Interviewer: The binder covers a patch of helices and loops on a bacterial phosphoglycerate mutase family protein, where prolines and aromatic rings lie among charged side chains.

The target sequence is: MTALFFITHPEVIVDPAIPVGRWRLSPAGIARMQVFSASQTMANVRTIWASSETKAIEAAEILGRQIRAPVNIHAGLGENDRQSTGFLPPAEFEQVADAFFAQPEHSIRGWERALDAQSRILKAFKSITENPHAGDMAIVSHGAVGTLLFCALTGQPISRHFDQPFQGHYWRAPFPDLKPETGWEPIACR

The starting minibinder, 63 residues long, is: MVELTEEELERVLRAVEENDISTLRDILYQRGITSYKAVMAQFSAEGVSKEKAELLWANLKDY

Predicted starting complex, target first:
């Protein structure tokens, strides 16, 4: 039985002077991804997809080196578009993120609407998972779109209740139904 | 609310001093202290300045 793993990138170097999509993994994030890539959980992965954002590509390449598989890119796997605000201090970011999930039909401060981001991630997900693939599949993406996808696949309304607790988590969904078995699990629990 | 053990508190305070995100994440996750409000309140109760707590949060939660 093959499975899909939806994986969020681990810790990054936070730099307000750099566009968020260009942020790189921190040394801690690299180490966590290395441990996870070598774990039994990833042992049967043979197909890797990533968003086009730097941190997701870097995480996917760590996995790709471990399992000797190429990384395929799909731009539709990107995080919800937040370019309208750029970097926000943590307290302000959390208020905007709460509103983003609570009002999915509205653009909060010019962000991509949660409803639009959900439609986009579902389309990318369907495109990727409909193709023949070797082994288990890994998709390396982001927390907000991963939560929106989780809500859709489990038949739940959009809610931040289902958001990942921290960076670097995954959920697993077996083929062919692709119904997530659990909520978010940390990528390196040890 | 579940309070940290003395050993966990000592580990957390050292991790805060050293910017050891991995240790902070492990303890906070295991105790279910994972929302912005809960994490900031925990750091405040432990005497971590608001400025330091915000920096640690930025390294714990994605953007």
């Amino acid at each position: 039985m093959t499975a899909l793993f939806f994986i969020t990138h681990p810790e990054v170097i936070v730099d307000p002077a750099i566009p968020v999509g260009r942020w790189r993994l921190s040394p801690a994030g690299i180490a966590r991804m290395q441990v996870f890539s070598a774990s039994q959980t990833m042992a049967n992965v043979r197909t890797i997809w990533a968003s086009s954002e730097t941190k997701a590509i870097e995480a996917a390449e760590i996995l790709g080196r471990q399992i000797r598989a190429p990384v395929n890119i799909h731009a539709g796997l990107g995080e919800n578009d937040r370019q309208s605000t750029g970097f926000l201090p943590p307290a302000e970011f959390e208020q905007v993120a709460d509103a983003f999930f609570a009002q999915p039909e509205h653009s909060i401060r010019g962000w991509e609407r949660a409803l639009d981001a959900q439609s986009r991630i579902l389309k990318a997900f369907k495109s990727i998972t409909e193709n023949p693939h070797a082994g288990d599949m890994a998709i390396v993406s982001h927390g907000a779109v991963g939560t929106l996808l989780f809500c859709a696949l489990t038949g739940q309304p959009i809610s931040r209740h289902f958001d990942q607790p921290f960076q670097g988590h995954y959920w697993r969904a077996p083929f062919p139904d692709l119904k997530p078995e659990t909520g978010w699990e940390p990528i390196a629990c040890r | 609310m579940v309070e940290l053990t003395e050993e966990e508190l000592e580990r957390v305070l050292r991790a805060v001093e050293e910017n050891d995100i991995s240790t902070l994440r492990d303890i906070l996750y295991q105790r279910g202290i994972t929302s912005y409000k809960a994490v900031m309140a925990q750091f405040s109760a432990e005497g971590v300045s608001k400025e330091k707590a915000e920096l640690l949060w930025a390294n714990l939660k994605d953007y």

How are edits to the binder judged?

Designer: Each step is compared with the baseline, the best design so far. Structures and binding changes alike are computed predictions, not measurements.

Interviewer: In helix 4, binder L60 rests on target F166 and shares a backbone hydrogen bond with target Q167. Is predicted binding worse or better with L60V?

Designer: Far worse. The binder has no reliable placement, so there are no new contacts to read. Valine is shorter and branches next to the backbone, so it may fit poorly against that ring.

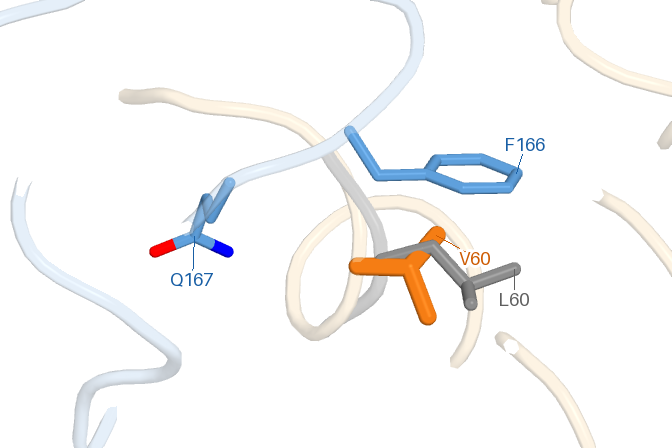
L60V beside target F166 and Q167, with the old side chain gray, the new one orange and target residues blue. Only one of the repeated predictions is pictured each time, with dashes for its possible hydrogen bonds; a bond that most other predictions lack is treated as absent in the text.

Interviewer: I21R+L60N changes that leucine along with I21 in helix 2, which grazes target E11. Would this variant bind better or worse than the baseline?

Designer: Much worse, by prediction, and its position is uncertain. Polar asparagine is probably a poor partner for target F166, although the arginine could share the blame.

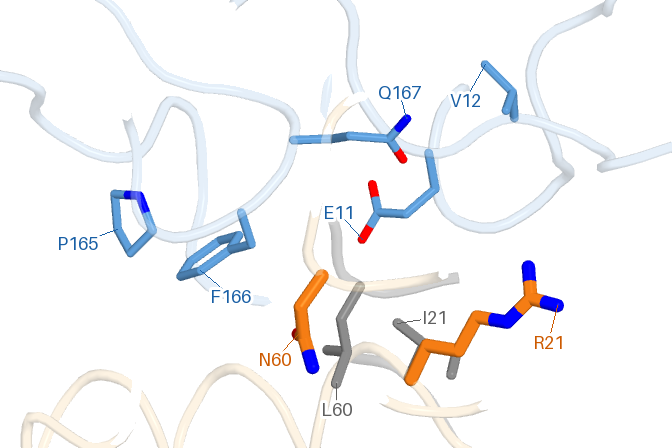
I21R+L60N with target E11, V12, P165, F166 and Q167.

Interviewer: Binder T34 sits in a loop against target P165 and F166. How would T34L change engagement?

Designer: It sharply weakens modelled engagement, leaving no dependable arrangement. Leucine is more hydrophobic, but this loop may need threonine's compact shape.

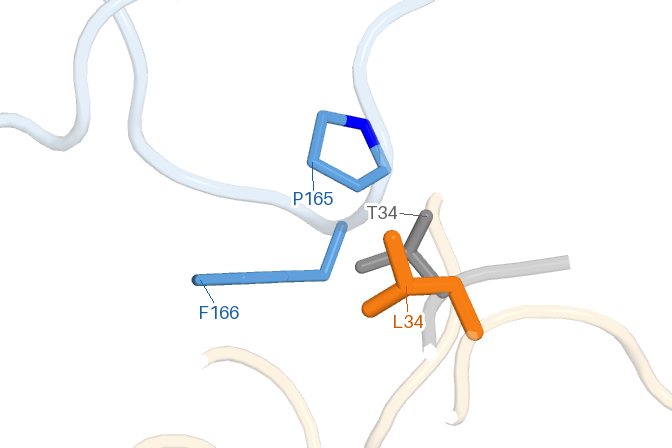
T34L beside target P165 and F166.

Interviewer: Binder I21 only brushes target E11, and I33, in a loop, only brushes target F166. Is binding worse or better with I21V+I33R?

Designer: The prediction is far worse, with no clear docking. Such faint contacts don't explain it. The isoleucines might support the binder's own fold, but their effects can't be separated.

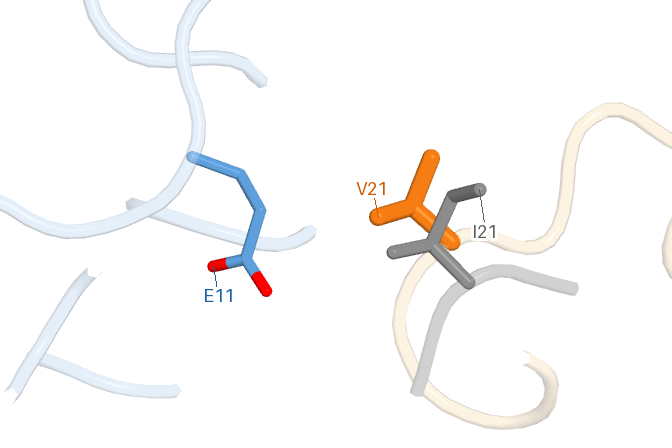
I21V beside target E11.

Interviewer: E54, in binder helix 4, lies against target P90. Would E54D bind better or worse than the baseline?

Designer: Better, as computed, so E54D is carried forward. Aspartate keeps the charge and still touches target P90. The shorter side chain may sit more comfortably, though the contacts show no clear cause.

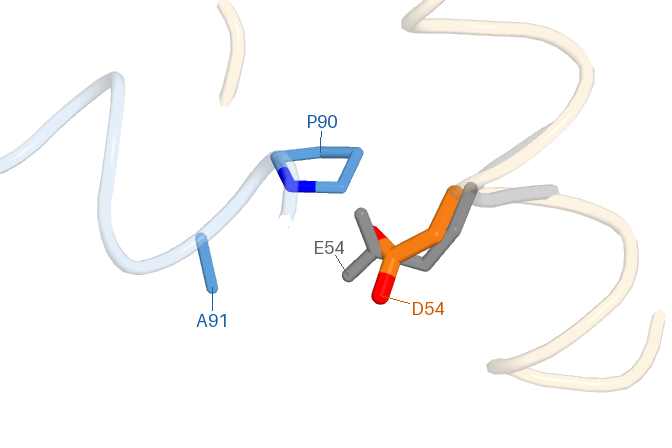
E54D with target P90 and A91.

Interviewer: Y36, in binder helix 3, covers target P90, A91 and E94. What would Y36I do to engagement?

Designer: It greatly weakens predicted engagement, and the binder can't be placed with confidence. A short, branched side chain probably can't cover the surface that tyrosine spans.

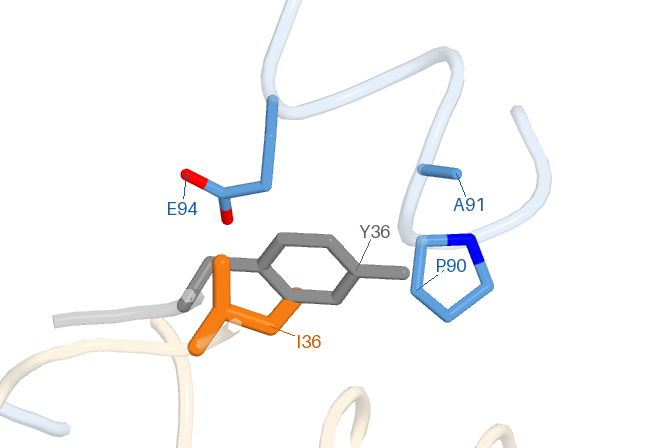
Y36I with target P90, A91 and E94.

Interviewer: K61, in binder helix 4, forms a salt bridge with target D163 and hydrogen-bonds to the backbone of target Q164, close to the target's positive R160. Is binding worse or better with K61H?

Designer: Much worse in the prediction, with no trustworthy complex. Histidine is shorter and mostly uncharged, so losing the salt bridge likely outweighs any relief from repulsion.

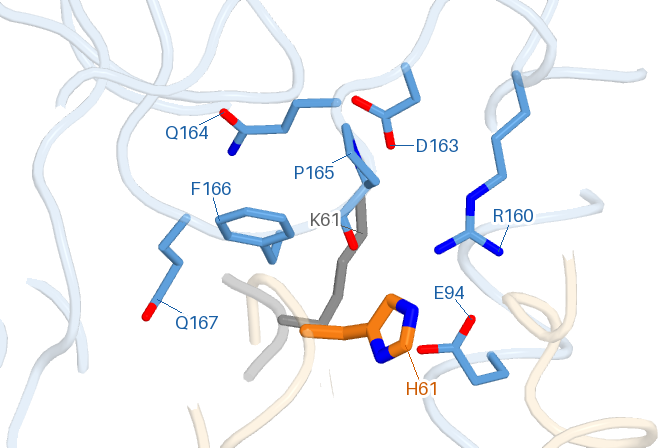
K61H among target residues including R160, D163 and Q164.

Interviewer: Y36M replaces the tyrosine over target P90, A91 and E94 with a long, flexible side chain. Would it bind better or worse than the baseline?

Designer: Far worse, as modelled, and the placement is unresolved. Since neither isoleucine nor methionine substitutes, hydrophobicity alone seems insufficient. The flat ring, its hydroxyl or both may matter.

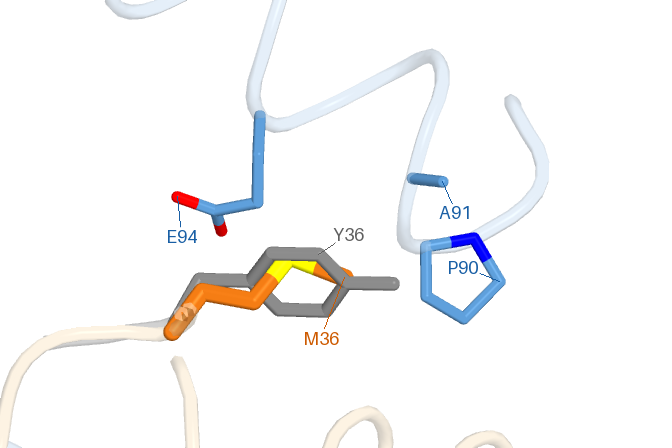
Y36M with target P90, A91 and E94.

Interviewer: Binder A58, in helix 4, skims target V14, P90 and Q167. The binder's terminal Y63 lies against target W23, F87 and F93, with hydrogen bonds from its backbone to target R82 and from its side chain to the backbone of target L88. How would A58T+Y63F change engagement?

Designer: Predicted engagement is about unchanged, so neither edit is kept. Both new residues touch target P90, while phenylalanine retains the aromatic contacts and loses the bond to target L88. Either the hydroxyl matters little or gains offset its loss.

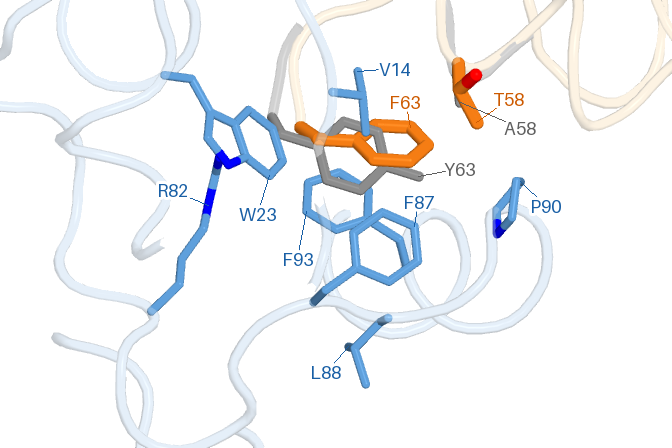
A58T+Y63F with target V14, W23, R82, F87, L88, P90 and F93.

Interviewer: R25M+Y63M alters the same tyrosine and R25 in helix 2, which forms a salt bridge with target E11 and leans on target F166 and the like-charged R32. Is binding worse or better?

Designer: Predicted binding is far worse. Binder M25 keeps the packing but loses the salt bridge. Binder M63 holds on to target R82 and F93 and adds P90, but gives up W23, F87 and L88. Losses at either position could be responsible.

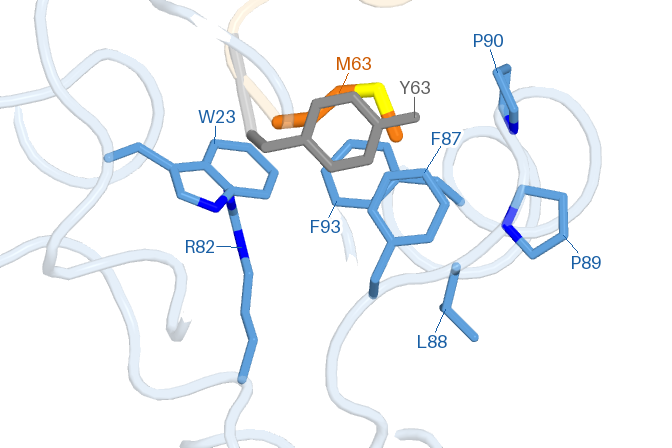
Y63M among target residues including W23, R82, F87, P90 and F93.

Interviewer: Take Y63Q alone, where tyrosine meets the target's aromatic cluster and bonds to its R82 and L88. Would that bind better or worse than the baseline?

Designer: Better, by prediction, and Y63Q joins E54D. Glutamine keeps those hydrogen bonds and nestles against target F87, L88 and F93. Nearby, binder D62 now touches target V12 and W23 and no longer sits near the target's negative E79. Binder K61 reaches target F166, while binder N59 loses a backbone bond to target Q167. A slimmer hydrogen-bond donor may let the whole tail settle differently.

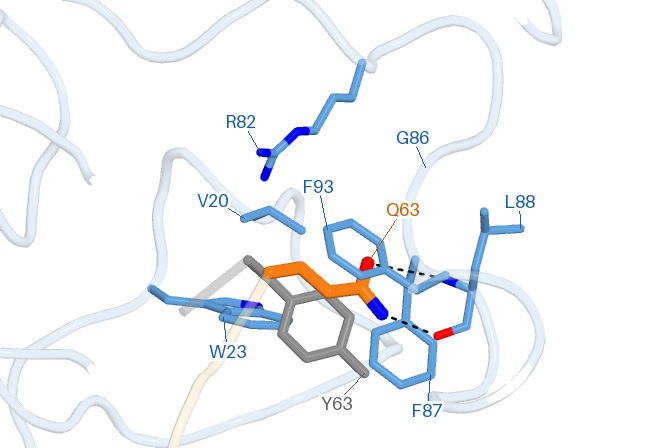
Y63Q among target residues including R82, F87, L88 and F93.

Interviewer: Binder A58 now makes only glancing contact with target V14 and P90. How would A58V change engagement?

Designer: It strengthens modelled engagement and enters the baseline. Valine sits against both residues, probably filling a small hydrophobic gap. The more polar threonine settles only against the proline, though its companion edit and different baseline blur that comparison.

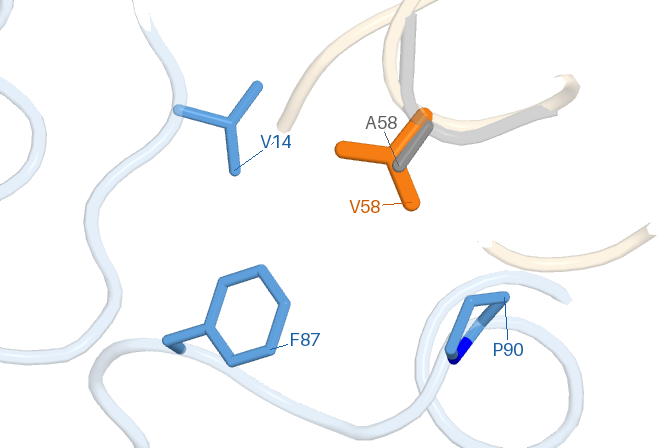
A58V with target V14, F87 and P90.

Interviewer: Binder L55, in helix 4, has no lasting target contact. D62, in the binder's tail, touches target V12, W23 and Q167, bonds to Q167 through its backbone, and forms a salt bridge with target K55. Is binding worse or better with L55W+D62G?

Designer: Better, as computed, and both edits stay. Tryptophan makes no consistent target contact, and glycine merely grazes target Q167. Binder L60 gains further backbone bonding to target Q167, while binder K61 leaves target F166. These contacts don't readily explain a gain. Glycine may relax the tail, or tryptophan may steady the helix, but neither can be credited alone.

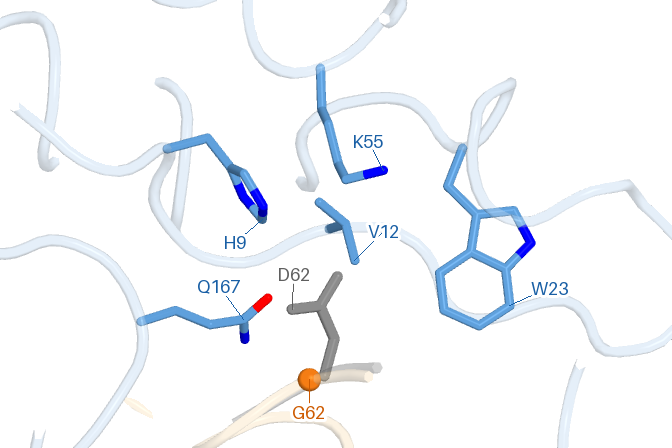
D62G with target H9, V12, W23, K55 and Q167.

Interviewer: E10, in binder helix 1, has no regular partner on the target. Would E10N bind better or worse than the baseline?

Designer: Neither. The prediction is about the same, and the edit is left out. Asparagine finds no partner either, which is probably why removing the charge matters little.

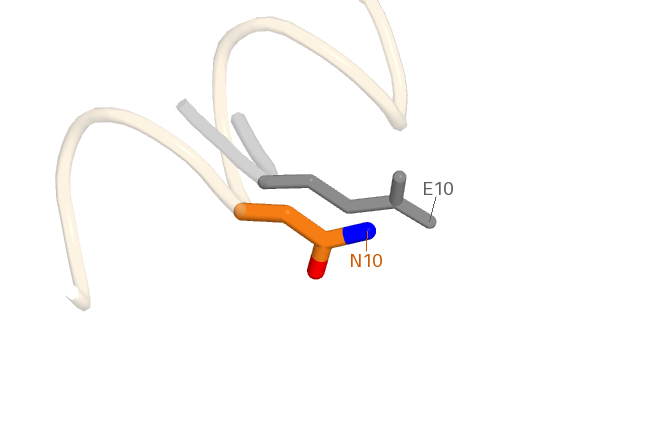
E10N, with no target residue near enough to be drawn.

Interviewer: Y29, in binder helix 2, rests on target P165 and P186. N59, in binder helix 4, again has its backbone bond to target Q167. How would Y29E+N59E change engagement?

Designer: It leaves predicted engagement essentially unchanged, so the baseline stands. Binder E29 touches target P165, F166 and H169, hydrogen-bonding to the histidine but losing P186. Binder E59 keeps its backbone bond, while binder L60 loses its added one. Gains and losses may cancel.

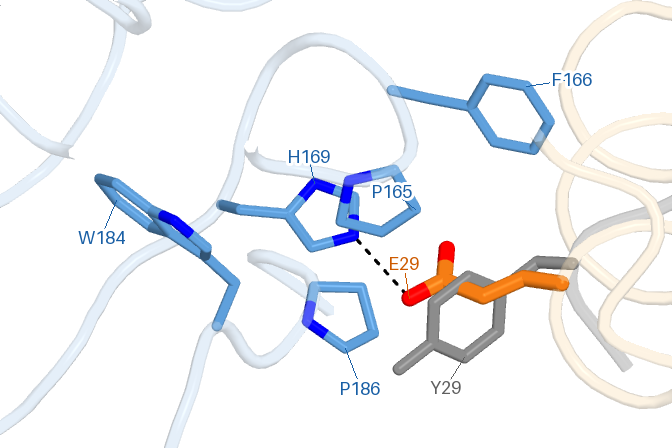
Y29E with target P165, F166, H169, W184 and P186.

Interviewer: Which design comes out best overall?

Designer: E54D+L55W+A58V+D62G+Y63Q, which is predicted to bind far better than the start, with a confidently modelled interface.

Its sequence is: MVELTEEELERVLRAVEENDISTLRDILYQRGITSYKAVMAQFSAEGVSKEKADWLWVNLKGQ

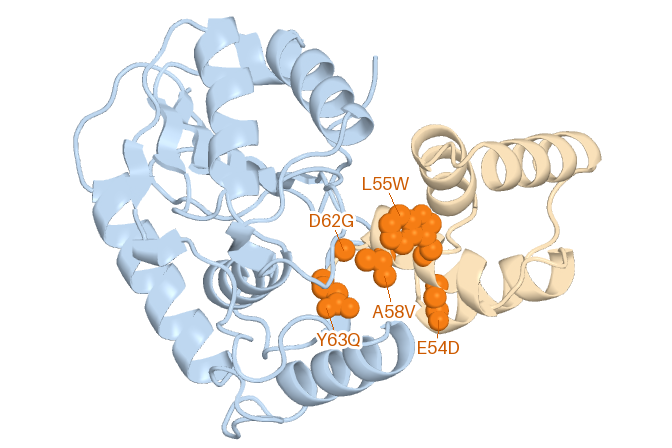
The final complex, with the target pale blue, the binder pale orange and side chains that differ from the start as orange spheres.

Interviewer: So what does this target want from a binder?

Designer: The predictions favor surrounding target P165 and F166 with closely fitting side chains, including leucines at binder positions 28 and 60 and a compact threonine at 34, while the binder's backbone bonds to target Q167. They favor long, positive side chains in binder K61 and probably R25, facing target D163 and E11 respectively. Around target P90, the preferred binder residues are aromatic Y36, short, acidic D54 and small, hydrophobic V58. At the tail, binder Q63 combines packing with hydrogen bonding, and binder W55 and G62 are supported only as a pair.

The predictions argue against shortening binder L60, putting leucine at 34, swapping the ring at 36 for an aliphatic chain or using histidine at 61. They also disfavor I21V+I33R and R25M+Y63M as combinations. Binder positions 10, 29 and 59 appear more tolerant.